# Reading a nanobody's interface with a YopX family protein

Our starting design is a nanobody that sits against a YopX family protein from Hoylesella nanceiensis, mainly through its CDR2 loop. The structures are computer models, and every effect on binding is predicted from them rather than measured.

Target: MNNIKKGEVGMDKYIFRGFNSYSRKWRLGDLVHKRHKQLIITEADNYDARIASLQMLEVEEKSIGQFTGLHDSKGFDIYEGDIIEDAKINHRFFVYYDNEEAKFKGMTPEGISTGERERYMYSFGINQEWLTKYPKVVIGNMFENPELLCIGVRCEAE

Starting binder: QVQLVESGGGLVQAGGSLRLACIASGRTSSINAMAWFRQAPGKEREFVAAIKFILRLKYYGESVKGRFTISRDNAKNTVYLQMNRLKPEDTAVYFCAASRDPYGGAFDPEGYDFWGQGTQVTVSS

Structure prediction before any mutation:
Amino acid sequence: MNNIKKGEVGMDKYIFRGFNSYSRKWRLGDLVHKRHKQLIITEADNYDARIASLQMLEVEEKSIGQFTGLHDSKGFDIYEGDIIEDAKINHRFFVYYDNEEAKFKGMTPEGISTGERERYMYSFGINQEWLTKYPKVVIGNMFENPELLCIGVRCEAE
Amino acid sequence: QVQLVESGGGLVQAGGSLRLACIASGRTSSINAMAWFRQAPGKEREFVAAIKFILRLKYYGESVKGRFTISRDNAKNTVYLQMNRLKPEDTAVYFCAASRDPYGGAFDPEGYDFWGQGTQVTVSS
Repeated sequence: MNNIKKGEVGMDKYIFRGFNSYSRKWRLGDLVHKRHKQLIITEADNYDARIASLQMLEVEEKSIGQFTGLHDSKGFDIYEGDIIEDAKINHRFFVYYDNEEAKFKGMTPEGISTGERERYMYSFGINQEWLTKYPKVVIGNMFENPELLCIGVRCEAE
Repeated sequence: QVQLVESGGGLVQAGGSLRLACIASGRTSSINAMAWFRQAPGKEREFVAAIKFILRLKYYGESVKGRFTISRDNAKNTVYLQMNRLKPEDTAVYFCAASRDPYGGAFDPEGYDFWGQGTQVTVSS
């Protein structure tokens, strides 16, 4: 019944980002969960190019985001937690993973229209054609700049 | 399963300041937002300020923005309301509220699951 699995997978789609507070840098790589730590495995920062080695870097749990496989209208990769803008219609949303639908979606904060009072947040599907045709641009992320979602809403960063 | 206790209310002259605190106890890990509302006699409950924990955003009512500041401690069990440049119109009972919904509306009292008993703030001319 069982065959040896042959691996030919587009491996760039299985990448995560996380913010390492010690170095104050974003790191990209493989996410590892330890009991109380979240770690990114990436290539080591070393001076000897003959030695390919890995390092494990602790990252802020709230900064962790998976690469969605999508890019914005300028070609920048979109990660879980990114804040995206359509400046033409003054619309901003953040990217999240919907566990019930098992896919990445956009979430618009309450009261997103100019002059509107608070509304319940709502979610919607995203795809590459839509992101490109109705140009969207990554402008920040929920870890660093949650206040960017406050367009048309009386809010500010904590 | 969550209890909220307000403190810091009192009588203050117009132009003065007060700092309210709200301490949550019980199953506090389920709390994803905390807010302050106020109610003057004969008026409907008015939104004052809120913090959404997951979004890490603060919200303010129009009448208090620039004068009031909401904040929380690192333990996330206590929320404060710093009230500066107080006016007689700020006289009301101030209520602390908490919600389990991380994404619900900030301004609607019906979006909050737990309420404190309130603390009186009186601002004299």

Numbering is sequential along each chain. Binder R56 and K58 pair backbone to backbone with target E158 and E156, and R56 also hydrogen-bonds to the backbone of target M142 and F143. Binder L55 rests on target F94 and M142, while Y103, in CDR3, covers target F94, M107 and M121.

## D108N/G111S

Would D108N/G111S compromise the binder's hold on the target?

Prediction: Unlikely; the hold probably stays about the same.

Binder D108 only grazes target Y120, and N108 finds no lasting partner. Binder position 111 has none before or after. The start remains our working design.

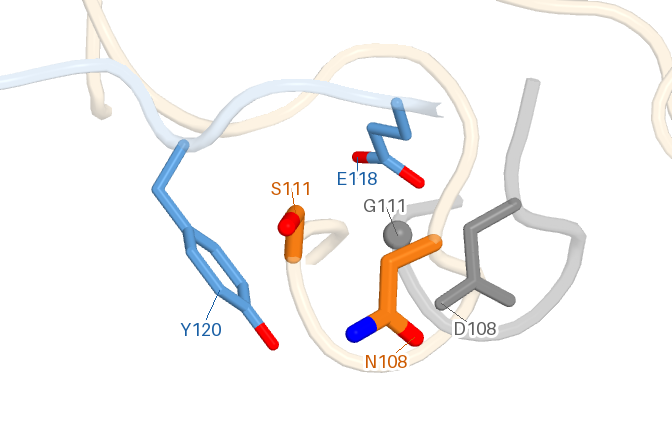
D108N/G111S with target E118 and Y120, showing old side chains in gray, new ones in orange and target residues in blue. Dashes in these pictures mark polar contacts in a single prediction; the discussion ignores those that don't recur across predictions.

## L57V/Y59F

After L57V/Y59F, does binding go down?

Prediction: No, it is expected to stay roughly level.

The binder shifts. Its residue 57 trades target P146 and C150 for F67, and residue 59 trades target E110 and C155 for H71 and G75. The new placement offers no clear advantage, so we keep the working design.

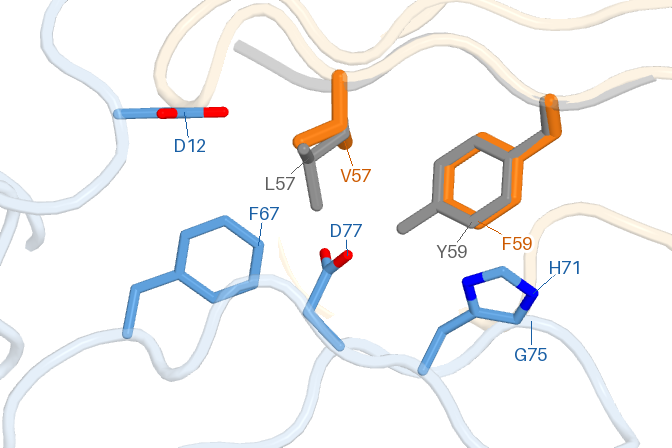
L57V/Y59F with target F67, H71 and G75, the old binder overlaid on the new pose.

## R56Y/K58L

R56Y/K58L would impair recognition of the target. True?

Prediction: True, modelled recognition suffers.

The mutant cannot be placed reliably and is dropped. Tyrosine probably cannot reproduce arginine's hydrogen bonds to the backbone of target M142 and F143, though K58L may also disturb the pairing with target E156.

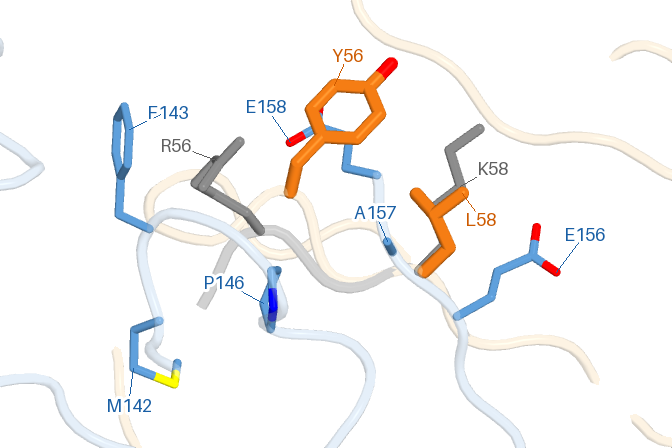
R56Y/K58L overlaid on the earlier pose, with target M142, F143, E156 and E158.

## R56L/A106P

Does R56L/A106P cost us anything in binding?

Prediction: Yes, predicted binding falls.

No dependable pose emerges. Leucine has no side-chain donor for the target backbone, and proline restricts CDR3 where A106 brushed target E110. Either could be responsible, and neither is kept.

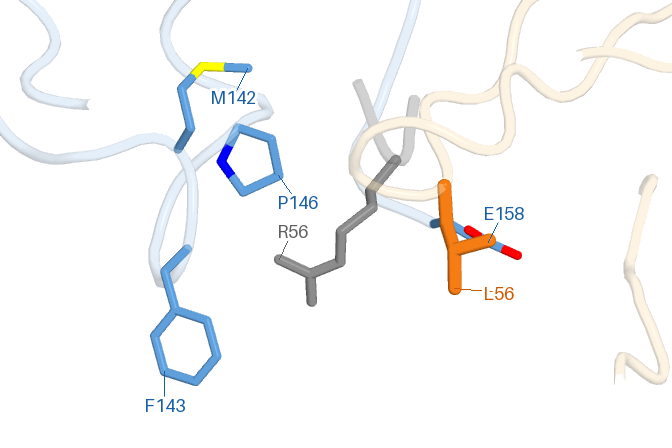
R56L overlaid on the earlier pose, with target M142, F143 and E158.

## Y59F/G104R

Would Y59F/G104R loosen the binder's hold?

Prediction: Unlikely; the hold would probably tighten.

The pose shifts. Binder residue 59 keeps target C155 but exchanges E110 for I112 and S113, and binder K52 and L55 also settle against target I112. Removing the hydroxyl plausibly suits this greasier patch. Binder G104 skimmed target E110, and R104 only skims target G111, I112 and R117, but we cannot separate the two effects. This mutant becomes the working design.

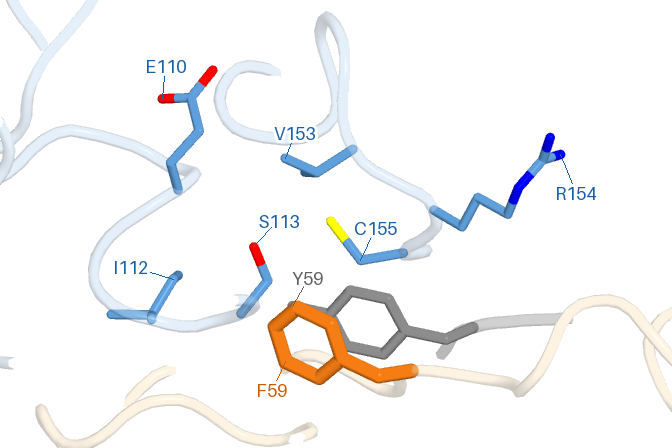
Y59F with target E110, I112, S113 and C155.

## L57K/G105S

With L57K/G105S in place, does binding decline?

Prediction: Yes, it is predicted to fall sharply.

Binder L57 lies against target P146 and C155, a nonpolar setting that probably disfavors lysine's charge. Binder G105 lightly touches the target around I112, where serine might crowd it. The mutant has no reliable pose to check, and we discard it.

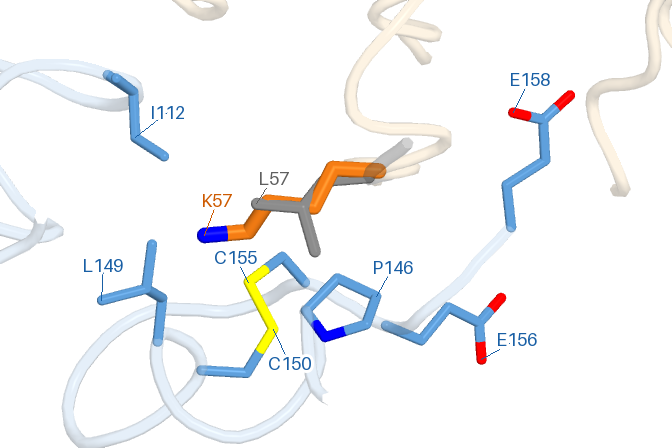
L57K overlaid on the earlier pose, with target P146, L149 and C155.

## I54F/F107M

True or false: I54F/F107M would impair recognition?

Prediction: False; computed recognition improves.

Binder I54 has no steady partner, whereas F54 leans on target K62, plausibly along the lysine's hydrocarbon stem. Binder M107 preserves the phenylalanine's packing on target S113 and T114 and its backbone bond to S113. Binder R56 also regains its bond to target M142. Both mutations join the working design.

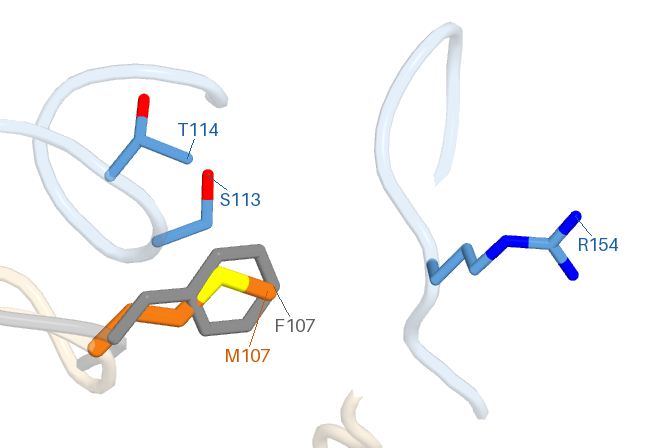
F107M with target S113, T114 and R154.

## F54I/K58I

Do we pay for F54I/K58I in binding?

Prediction: Yes, the expected loss is large.

The mutant finds no convincing placement and is set aside. F54I removes the ring that meets target K62, but earlier designs tolerate isoleucine there. Suspicion therefore leans toward K58I, which removes a positive charge beside target E156 and E158.

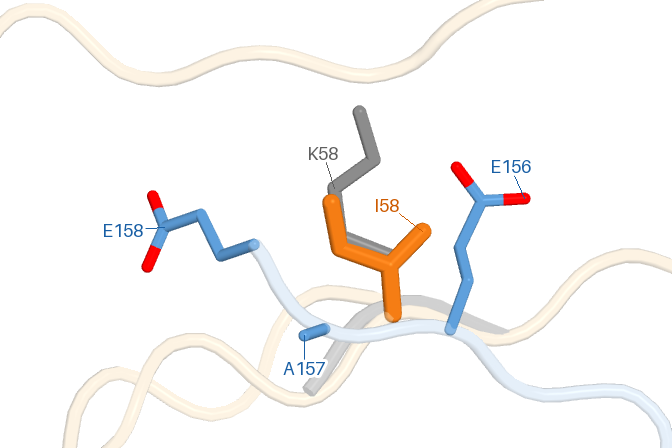
K58I overlaid on the earlier pose, with target E156, A157 and E158.

## F59Y/M107G

Is F59Y/M107G likely to compromise the hold?

Prediction: Yes, probably severely.

Binder F59 and M107 both rest against target S113. A hydroxyl may fit poorly near target I112, while glycine removes packing and may loosen the paired backbone. The mutant's pose is too uncertain to decide, and the working design stands.

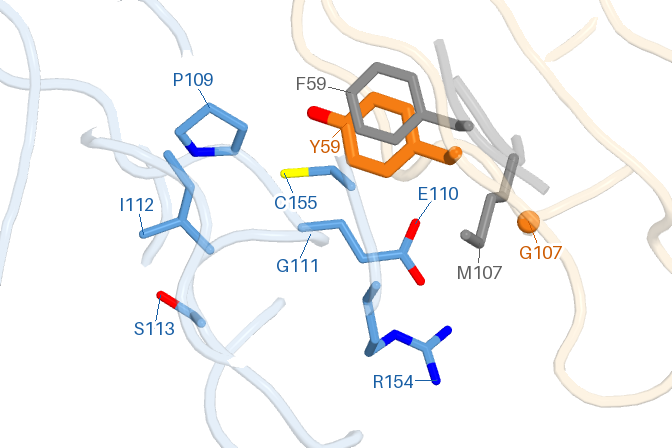
F59Y/M107G with target I112, S113 and C155.

## F59A/Y103T

After F59A/Y103T, does binding drop?

Prediction: Yes, predicted binding drops steeply.

Binder F59 covers target I112, S113 and C155, and binder Y103 covers target F94, Y96 and M107. Small side chains presumably cannot fill the space these rings leave. No trustworthy pose results, and we retain both rings.

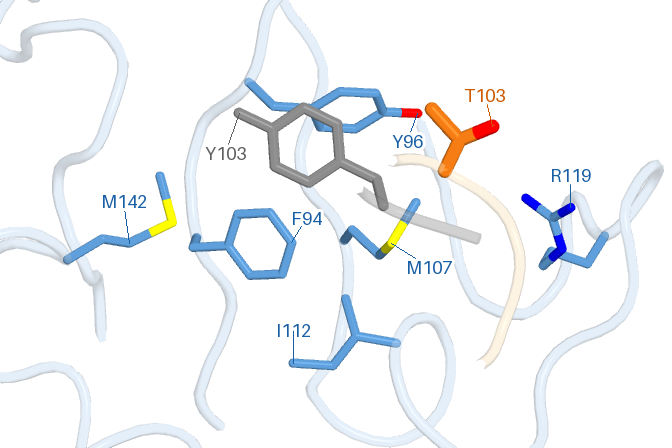
Y103T overlaid on the earlier pose, with target F94, Y96 and M107.

## D108N/G111S on the current working design

D108N/G111S would now impair recognition. True?

Prediction: Not true; recognition is predicted to improve.

Binder D108 only brushes the target loop around E116. N108 nestles against target G115 and E116 and hydrogen-bonds to their backbone, plausibly because an amide can donate hydrogen bonds and avoids repelling the glutamate. Binder residue 111, previously out of contact, grazes target G115, and binder D101 gains a salt bridge to target R119.

Both mutations enter the working design. The same pair makes little difference in the starting design, so its value appears to depend on the intervening changes.

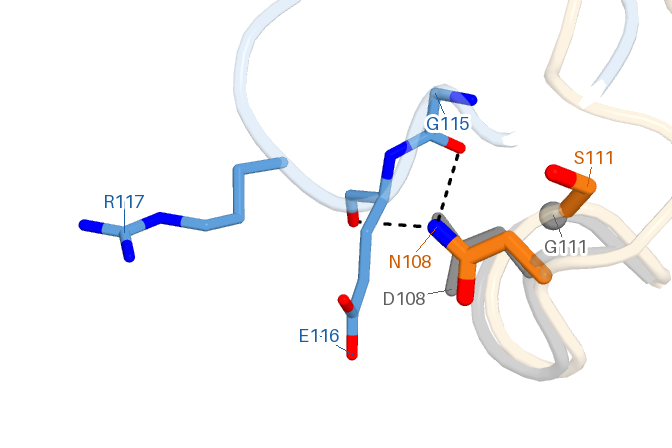
D108N/G111S with target G115, E116 and R117.

## L55W/F59T

Does L55W/F59T cost us binding?

Prediction: Yes, the computed loss is heavy.

Binder L55 fits against target I112 and M142, where tryptophan may be too bulky. F59T also takes a ring away from target I112 and C155. The mutant lacks a credible pose and is dropped.

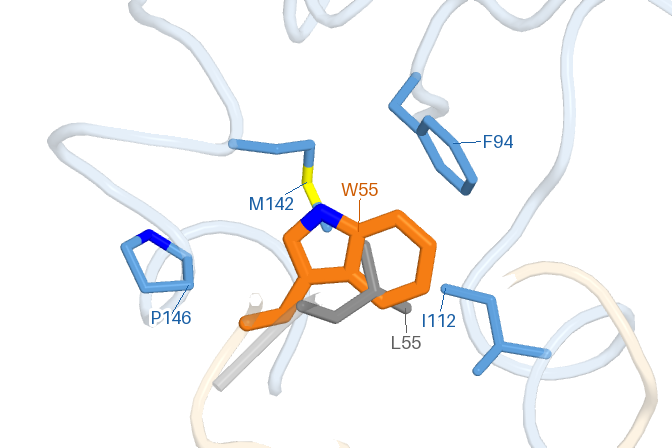
L55W with target F94, I112 and M142.

## R104Y/N108F

Would R104Y/N108F weaken the hold?

Prediction: Yes, it would likely weaken.

Unlike the loosely engaged R104, binder Y104 presses on target G111, G115, R119 and Y122 and bonds to the G115 backbone. Binder F108 keeps the asparagine's packing but loses its hydrogen bonds, and binder I51, K52 and L57 lose contacts too. Those losses may outweigh the gains, so we keep the working design.

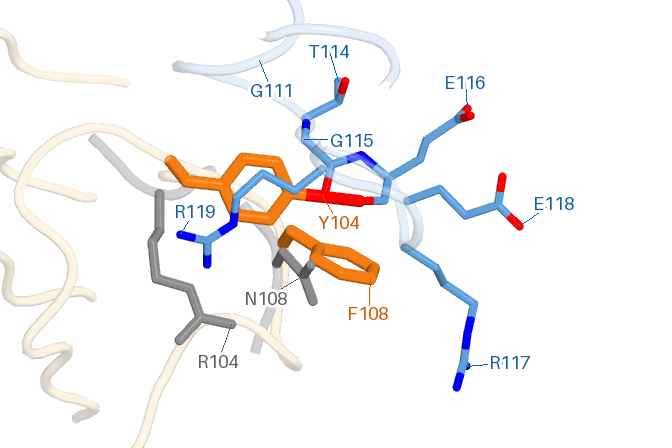
R104Y/N108F with target G111, G115, E116 and R119.

## A106S/N108Y

Following A106S/N108Y, does binding go down?

Prediction: Yes, modelled binding goes far down.

Binder A106 pairs with the backbone of target I112 and S113, whereas S106 hardly reaches them. Binder Y108 lies on target T114 and G115 without the asparagine's hydrogen bonds. CDR3 seems to lose its close fit, and neither mutation is kept.

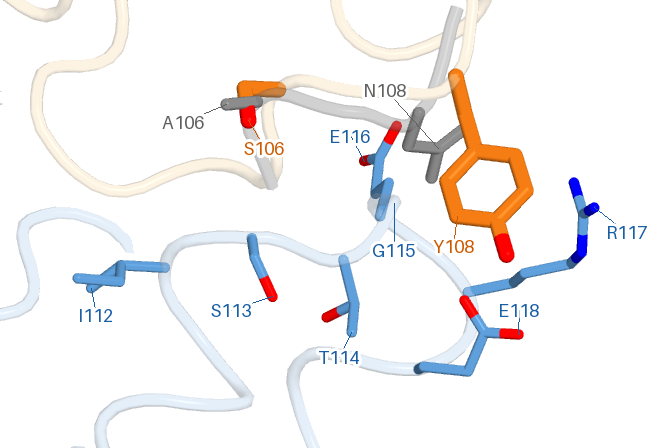
A106S/N108Y with target I112, S113, T114 and G115.

## R104N/N108Y

Is it true that R104N/N108Y would impair recognition?

Prediction: True, recognition is expected to suffer.

Binder N104 replaces arginine's glancing contacts with packing on target M107 and R117. Binder Y108 hydrogen-bonds to target E116, but the asparagine's bonds to the target backbone disappear, again suggesting that they matter. We pass over this mutant.

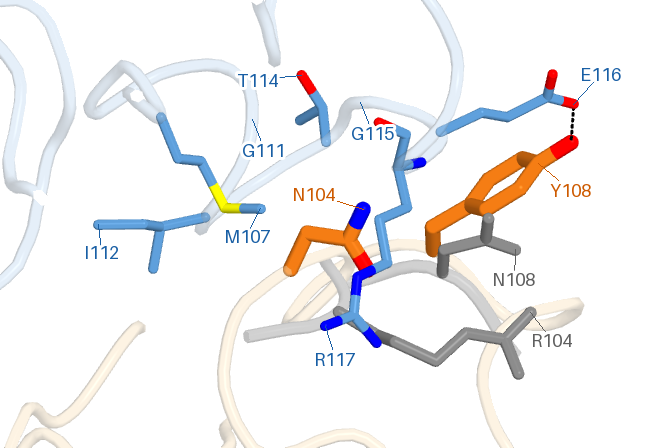
R104N/N108Y with target M107, E116 and R117.

## I51T/K58G

Does I51T/K58G carry a cost in binding?

Prediction: Yes, a large predicted cost.

Binder I51 and K58 both touch target E158. Shrinking them probably removes that support, and glycine may slacken the backbone pairing with target E156. The mutant's placement is unresolved, and the working design stays.

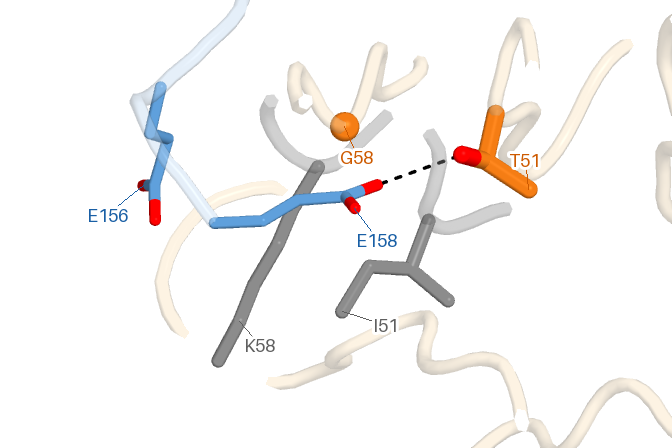
I51T/K58G with target E156 and E158.

## What the predictions favor

The best design carries I54F/Y59F/G104R/F107M/D108N/G111S. It is predicted to bind far better than the start, with moderate confidence in its modelled interface.

Final binder: QVQLVESGGGLVQAGGSLRLACIASGRTSSINAMAWFRQAPGKEREFVAAIKFFLRLKFYGESVKGRFTISRDNAKNTVYLQMNRLKPEDTAVYFCAASRDPYRGAMNPESYDFWGQGTQVTVSS

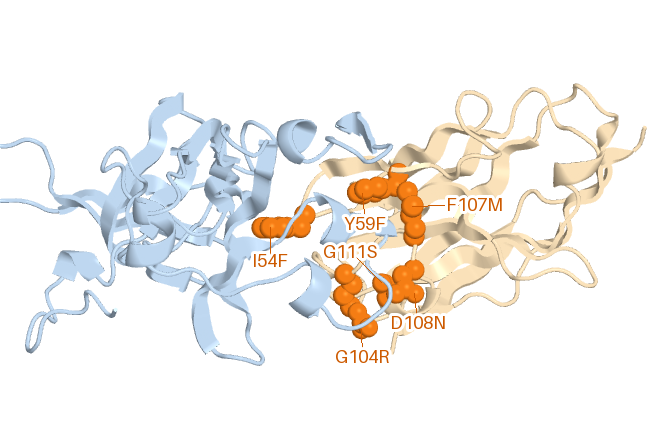
The final complex, with the target in pale blue, the binder in pale orange and side chains that differ from the start as orange spheres.

Because the mutations come in pairs, preferences at single positions are inferences. In CDR2, the predictions favor arginine at 56 to bond with the backbone of target M142 and F143, and lysine at 58 beside target E156 and E158. They favor nonpolar neighbors: binder F54 on target K62, binder L55 and F59 around target I112, and binder L57 on target P146, L149 and C155.

In CDR3, they favor an aromatic Y103 against target F94, Y96 and M107. Small binder G105 and A106, followed by M107, pair with the backbone of target G111 to S113, and a compact amide at 108 bonds to the backbone of target G115 and E116.

They argue against removing the positive side chains at binder 56 and 58, adding charge at 57, shrinking the rings at 59 and 103, or placing bulky aromatics at 55 and 108.